Variants of a minibinder against a Corynebacterium HigA antitoxin

The site on this HigA family addiction module antitoxin from Corynebacterium mixes aromatic and aliphatic side chains with acidic and hydroxyl groups, spread over helices and loops. The chemical problem for a binder, here a 77-residue minibinder, is to cover such a surface while repaying the cost of stripping water from its polar groups. All structures and outcomes here are computed, and none of the judgments about binding rests on an experiment.

Target sequence: MHTPFLAEVFPVGEILAEELNTRGLSLAQLAENTGLTAEFVSEVISGEKELTKESATQIGAALGTSGDMWLNLQDSYLLSKETH

Starting binder sequence: SLAKELKELLRIAKEEGVEGYPHLVTDSKHKQHIFNMVIDLIENPEKVDKMSDELIKDHIAFLRELLAMVEAAKAAQ

Predicted starting complex, target first:
Amino acid sequence: MHTPFLAEVFPVGEILAEELNTRGLSLAQLAENTGLTAEFVSEVISGEKELTKESATQIGAALGTSGDMWLNLQDSYLLSKETH
Amino acid sequence: SLAKELKELLRIAKEEGVEGYPHLVTDSKHKQHIFNMVIDLIENPEKVDKMSDELIKDHIAFLRELLAMVEAAKAAQ
């Protein structure tokens, strides 16, 4: 049971993984479509690396979103953790 | 300013009770994430001052859509 105040704010990698799954895209296909390495994509999904402006732009272009959407999801998660 | 605009929308969202409508955004982690950030910002509005302009614009856009959905849900009751 979640508390009313602290419903889960997701790391950007979990959101990216869900989006890939919904679209039927593999990690390797995303890496190919973005020009990013599969290792980098994997590390972003696991939370071991952060998106940069450039990599978020590349991901947005491959997925048909803005790159800023991905950066903003990442930044809001990081901001949510500052009070804990 | 963008920060003032977002803070005004957050005040309106609190008055409209948007925290009572999580079911409007249950279809993806993306929407749930932004919704939960809005709830956090309502309780911690000073965090707006740490946000970049791009982040603020995203939250303004989401809040306008959320408020429209909440008003529609209220009208359907």

Every mutation is in the binder. Each variant is made from, and compared with, the parent sequence, meaning the best design up to that point.

1. N44M in a loop and D58L in helix 4 replace polar side chains with hydrophobic ones. The starting binder has no reliable placement on the target, so neither original residue has assignable contacts. The predicted effect is negative. The variant cannot be placed reliably either, which leaves the result without a structural explanation.

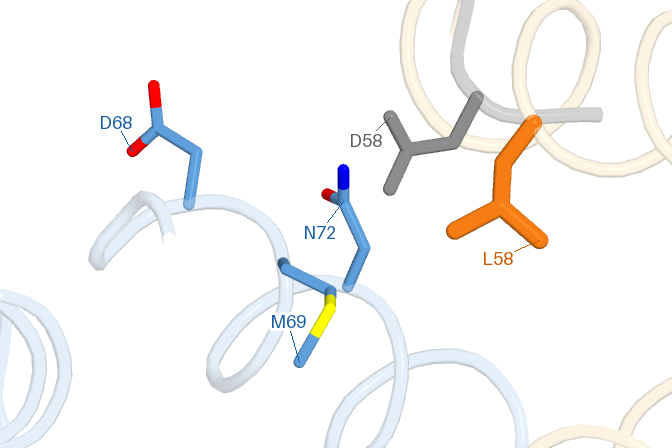
Binder mutation D58L with target D68, M69 and N72, showing the old side chain in gray, the new one in orange and target residues in blue. Throughout, dashed lines are the polar contacts of just the one model drawn; the text goes by what most predictions agree on, which may be fewer bonds.

2. N36Q lengthens an amide side chain in helix 2, and E54T removes a negative charge from helix 4. The original contacts are again unknown. Together the mutations have a negative predicted effect. The binding geometry stays uncertain, and their separate contributions cannot be told apart.

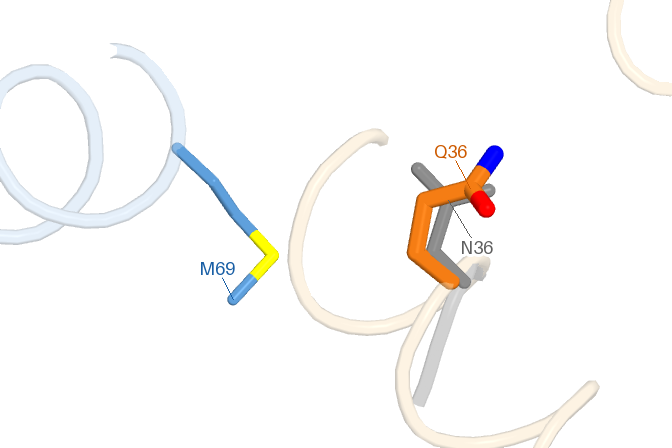
Binder mutation N36Q with target M69, the old binder overlaid on the new pose.

3. H33I puts a branched hydrocarbon in helix 2, while E54H puts an imidazole in helix 4. Neither old residue has a known partner. The predicted effect is negative, and there is no trustworthy complex from which to infer why. The starting design remains the parent sequence.

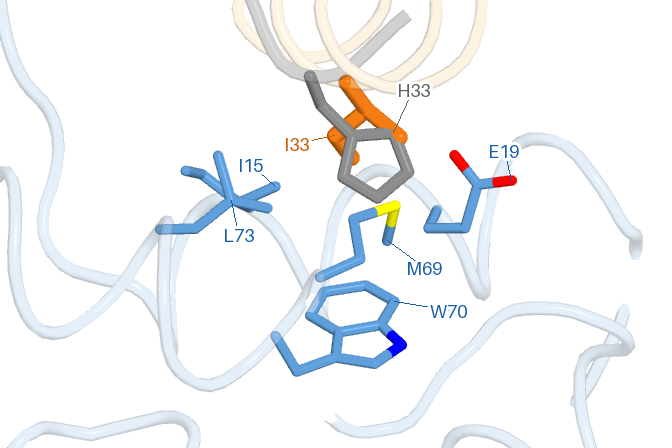
Binder mutation H33I with target I15, E19, M69, W70 and L73, the old binder overlaid on the new pose.

4. H30M in helix 2 is paired with E54G in helix 4, both at positions without defined contacts. The predicted effect is strongly positive, and this variant becomes the parent sequence. The binder now has a credible pose, with M30 nestled among target I15, E19, W70 and L73, and G54 just grazing target S66. Flexible, nonpolar methionine probably fits this largely hydrophobic pocket better than histidine. Removing a glutamate near an acidic surface could also help, so neither mutation can take sole credit.

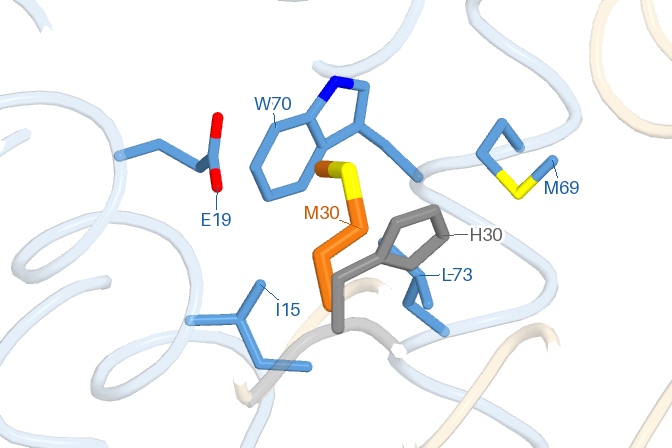
Binder mutation H30M with target I15, E19, M69, W70 and L73.

5. I34F enlarges a helix 2 residue that rests against target M69. Its predicted effect is negative. F34 still meets M69, but other contacts rearrange: binder M30 gains contact with that same methionine, for example, while binder Q32 and H33 lose target A7 and V9, respectively. The ring may suit this space less well than isoleucine, although the contacts give no clear cause.

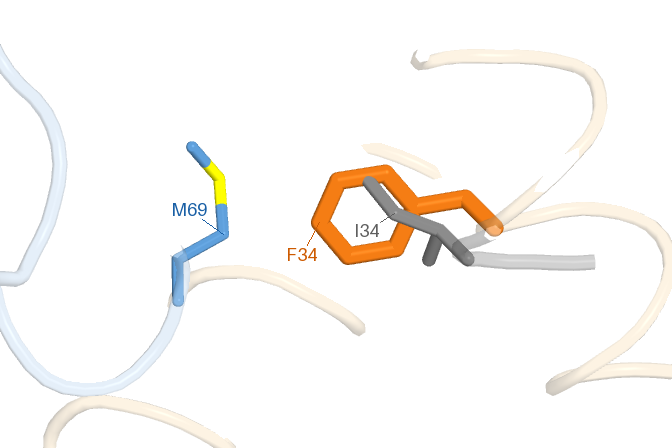
Binder mutation I34F with target M69.

6. K29H changes a helix 2 lysine that lies along target F10, E14 and E18, forming a salt bridge to E14 and a backbone hydrogen bond to E18. The substitution has a negative predicted effect. H29 keeps its contacts with F10 and E18 and adds a hydrogen bond to the latter, but no longer reaches E14. Shorter and mostly uncharged, histidine probably cannot make up for the lost ion pair.

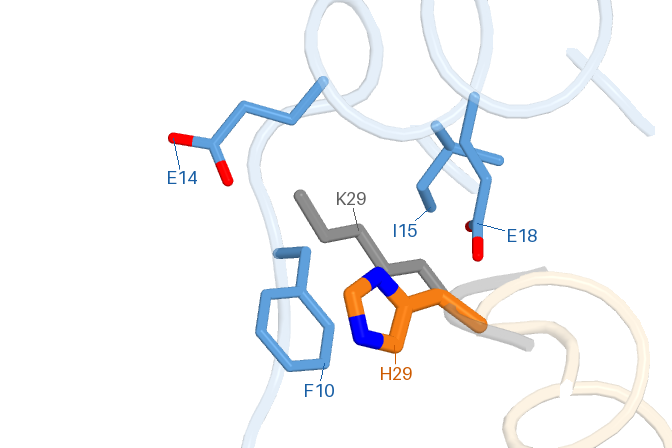
Binder mutation K29H with target F10, E14, I15 and E18.

7. I34F is now combined with F35A. In the parent sequence, I34 contacts target M69 and F35 contacts target L6. The predicted effect is strongly negative. F34 stays on M69 and A35 meets target F5, while binder H33 loses both its packing against target F10 and its hydrogen bond to that residue's backbone. Since I34F alone costs less, removing the F35 ring likely adds to the damage, perhaps by changing how helix 2 sits against the target loop.

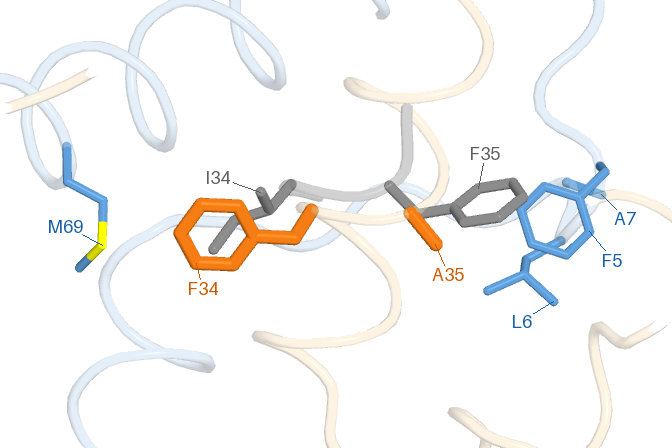
Binder mutations F35A and I34F with target F5, L6, A7 and M69.

8. Q32Y and D58Y place tyrosines in helices 2 and 4. Q32 lies against target A7 and F10, while D58 contacts target T65 and M69 and hydrogen bonds to the backbone and side chain of target S66. A large negative predicted effect follows, and the binder's placement becomes uncertain. Tyrosine probably cannot reproduce the compact carboxylate's hold on S66, though added bulk at position 32 may contribute.

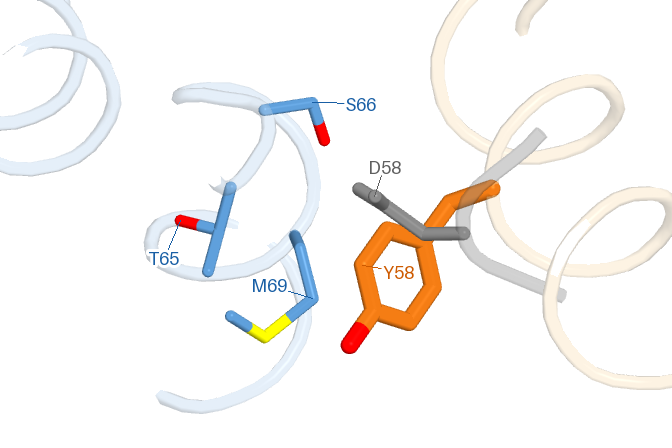
Binder mutation D58Y with target T65, S66 and M69.

9. D27A and D58R remove two aspartates. D27, in a loop, only brushes target E18, whereas D58 supplies the hydrogen bonds to target S66. The predicted effect is strongly negative, with no dependable pose. Arginine puts a long, positive hydrogen bond donor where a short, negative acceptor sits in the parent sequence. That is a plausible cause, but D27A is not tested separately.

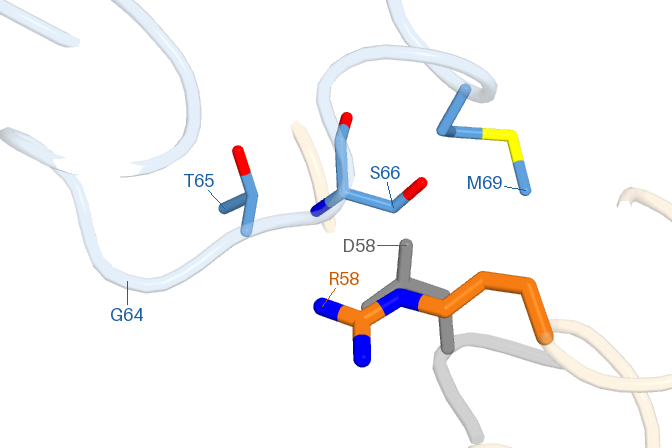
Binder mutation D58R with target G64, T65, S66 and M69.

10. M30N substitutes a small amide for the methionine lying among target I15, E19, W70 and L73. On its own, this mutation has a strongly negative predicted effect, and the complex is no longer well defined. Asparagine is probably too short and polar for the pocket. Because G54 is still present, the result shows that M30 matters to the prediction in its own right.

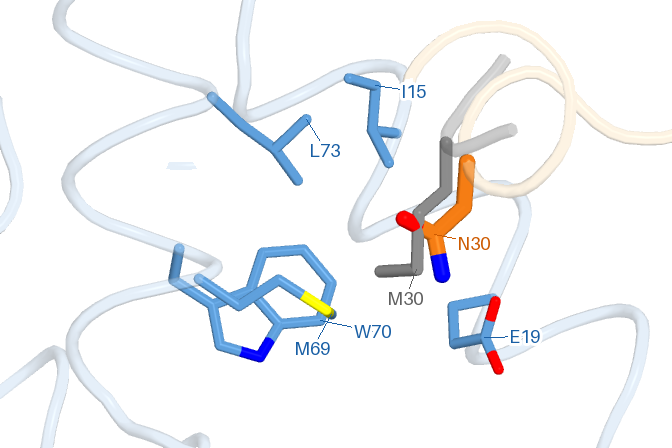
Binder mutation M30N with target I15, E19, M69, W70 and L73.

11. L55G deletes a helix 4 side chain that covers target D68 and M69. The predicted effect is large and negative. G55 retains only a glancing contact with D68. The lost hydrophobic cover over M69 is a likely reason, and glycine's flexibility may also weaken the helix that presents binder D58.

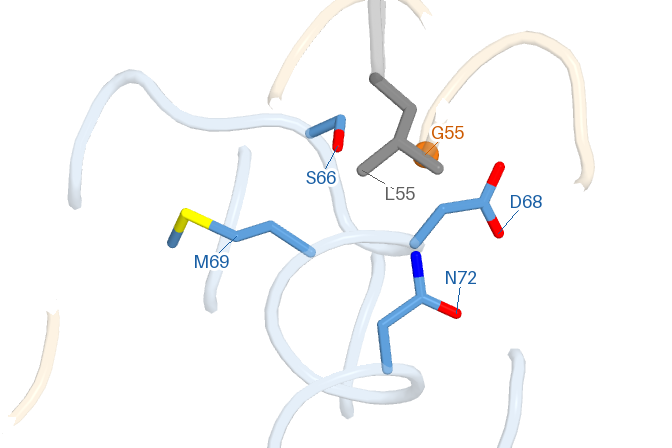
Binder mutation L55G with target S66, D68, M69 and N72.

12. E19Y replaces a binder loop glutamate that only skims target L6. The predicted effect is essentially neutral, so the parent sequence is kept. Y19 makes a similarly faint contact with target F5. Binder P22 and F35 also pick up F5, but losses elsewhere include the contact between binder H33 and target Y77. The position appears peripheral, with gains and losses that may cancel.

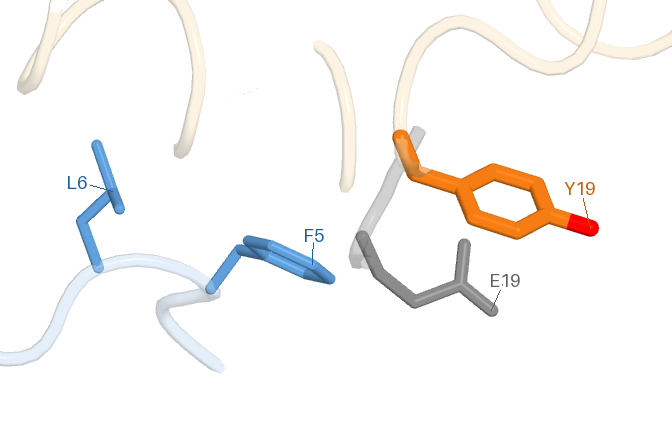
Binder mutation E19Y with target F5 and L6.

13. T26R in a loop and A61K in helix 4 add positive charges where neither old residue has a persistent target contact. The predicted effect is positive, and both mutations enter the parent sequence. R26 has no stable partner, and K61 only grazes target G64. The pose shifts, bringing binder D58 more snugly against target S66 while some packing with target A7, V9 and E14 is lost. Longer-range attraction to the acidic site is possible, but direct contacts do not explain the gain.

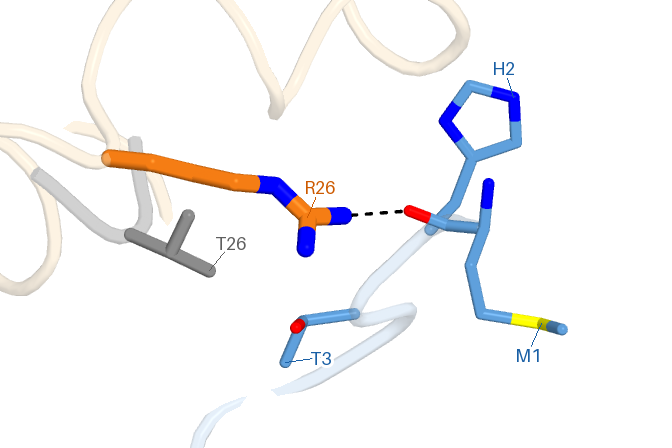
Binder mutation T26R with target M1, H2 and T3.

14. N36V exchanges a helix 2 amide, in contact with target F5 and L6, for a small branched hydrocarbon. The change has a positive predicted effect and is carried forward. The pose shifts again, setting V36 against target A7, E8 and V9. Binder P22 and R26 now reach target F5, and binder K29 regains its packing with target E14. A compact nonpolar side chain seems to let the target loop settle more closely along the helix.

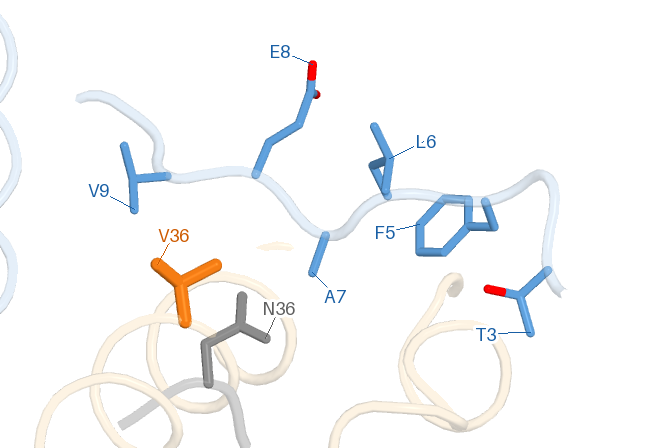
Binder mutation N36V with target T3, F5, L6, A7, E8 and V9.

15. K29Y puts an aromatic ring in place of the lysine that spans target F10, E14 and E18 and pairs with the charge of E14. The predicted effect is strongly negative. Y29 preserves the contacts with F10 and E18 but loses E14. Binder R26 also leaves target F5, and binder Q32 loses its hydrogen bond to the backbone of target E8. As with histidine, the missing salt bridge is a likely cause, and the larger ring may further disturb its neighbors.

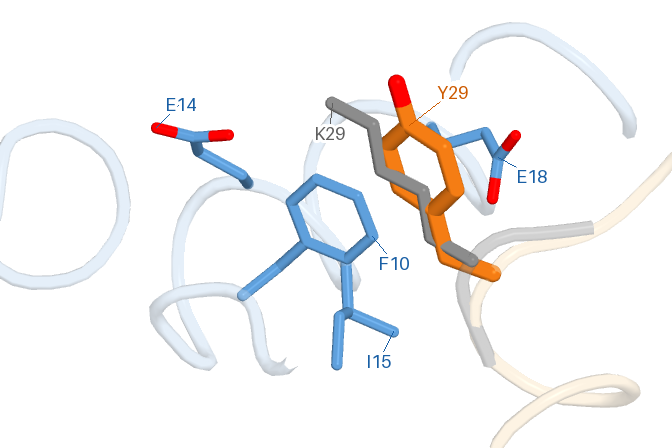
Binder mutation K29Y with target F10, E14, I15 and E18.

16. V36Q introduces a longer, polar side chain where valine meets target A7, E8 and V9. Here the predicted effect is negative. Q36 makes only marginal contact with target L6, and packing is lost between binder R26 and target F5, binder K29 and target E14, and binder M30 and target L73. Both amides rank below valine, which suggests a preference for a small nonpolar group here.

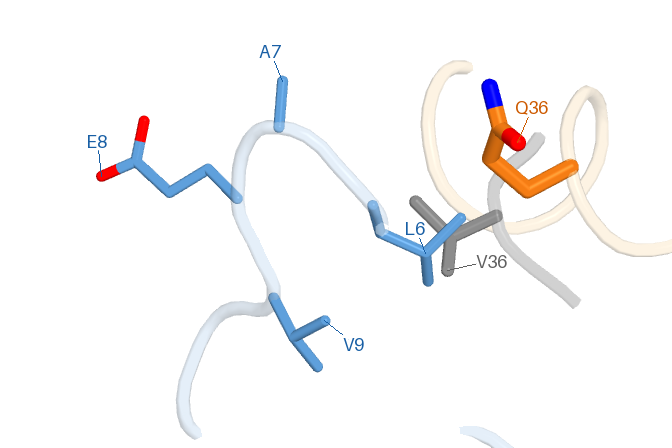
Binder mutation V36Q with target L6, A7, E8 and V9.

17. H23E alters a loop residue that lightly touches target F5, and I34L moves the branch point of the side chain against target M69. For the pair, the predicted effect is negative. E23 remains at the fringe of F5, while L34 has no consistent target contact. Binder M30 gains M69, but binder H33 loses its packing with target F10 and Y77. Taken with I34F, this hints that isoleucine's shape matters, although the added negative charge could also be responsible.

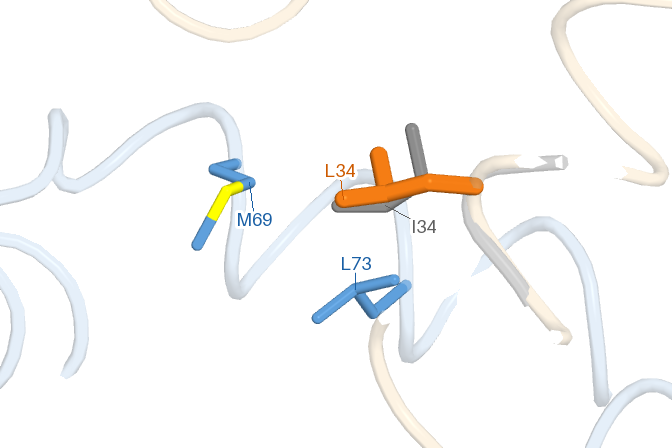
Binder mutation I34L with target M69 and L73.

18. L55H and D58Q both change helix 4. L55 now lies across target D68, M69 and N72, and D58 contacts target T65 and M69 while hydrogen bonding to target S66. Their combined predicted effect is strongly negative. H55 contacts only N72, forming a hydrogen bond with it, and Q58 keeps only M69. Binder M30 and I34 also lose target E19 and M69, respectively. The new hydrogen bond apparently cannot offset reduced cover over M69 and the lost bonds to S66.

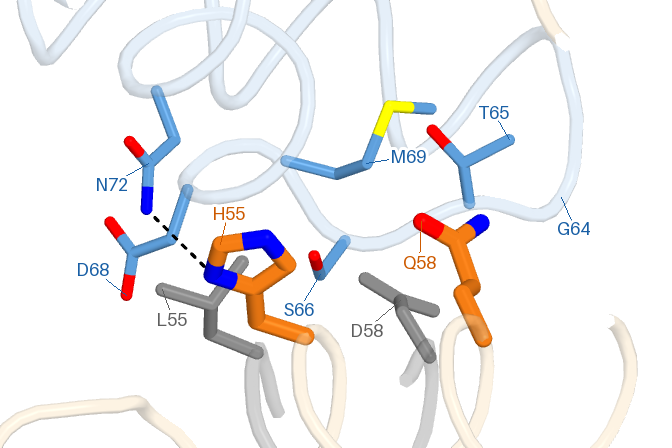
Binder mutations L55H and D58Q with target G64, T65, S66, D68, M69 and N72.

The best design overall is variant 14, which carries T26R, H30M, N36V, E54G and A61K. It ranks far above the starting design and has a confidently predicted interface.

Final binder sequence: SLAKELKELLRIAKEEGVEGYPHLVRDSKMKQHIFVMVIDLIENPEKVDKMSDGLIKDHIKFLRELLAMVEAAKAAQ

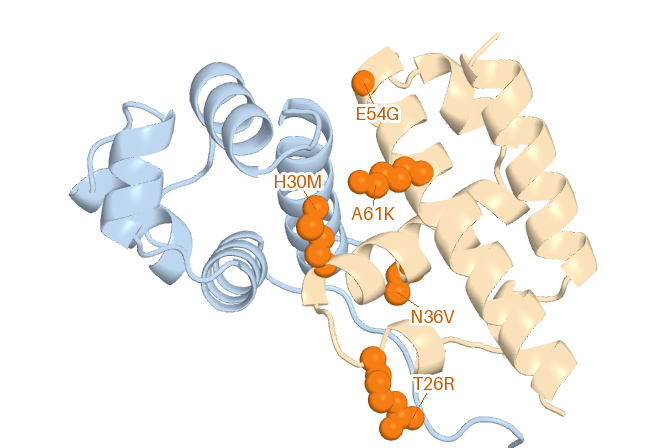
The whole final complex, with the target in pale blue, the binder in pale orange and side chains that differ from the start as orange spheres.

The predictions favor a binder that engages this target through two helices. On helix 2, they favor methionine at position 30 for the pocket formed by target I15, E19, W70 and L73, lysine at 29 to pair with target E14, isoleucine at 34 against target M69, and compact valine at 36 beside target A7 to V9. Binder Q32 and H33 hydrogen bond to the backbone of that target loop, and H33 also bonds to target S76, although neither position is tested alone. Binder F35 adds an aromatic contact with target A7, while binder loop residues P22 and R26 meet target F5.

On helix 4, the favored pattern is leucine at 55 over target M69 and aspartate at 58 to accept hydrogen bonds from target S66, with nearby binder S52 bonding to target D68. Positive charges at 26 and 61 are favored as a pair, for uncertain reasons. The predictions argue against a short polar residue at 30, rings at 29 or 34, amides at 36, removal of the large nonpolar side chain at 55 or probably at 35, and replacement of D58, though that last evidence comes entirely from paired mutations.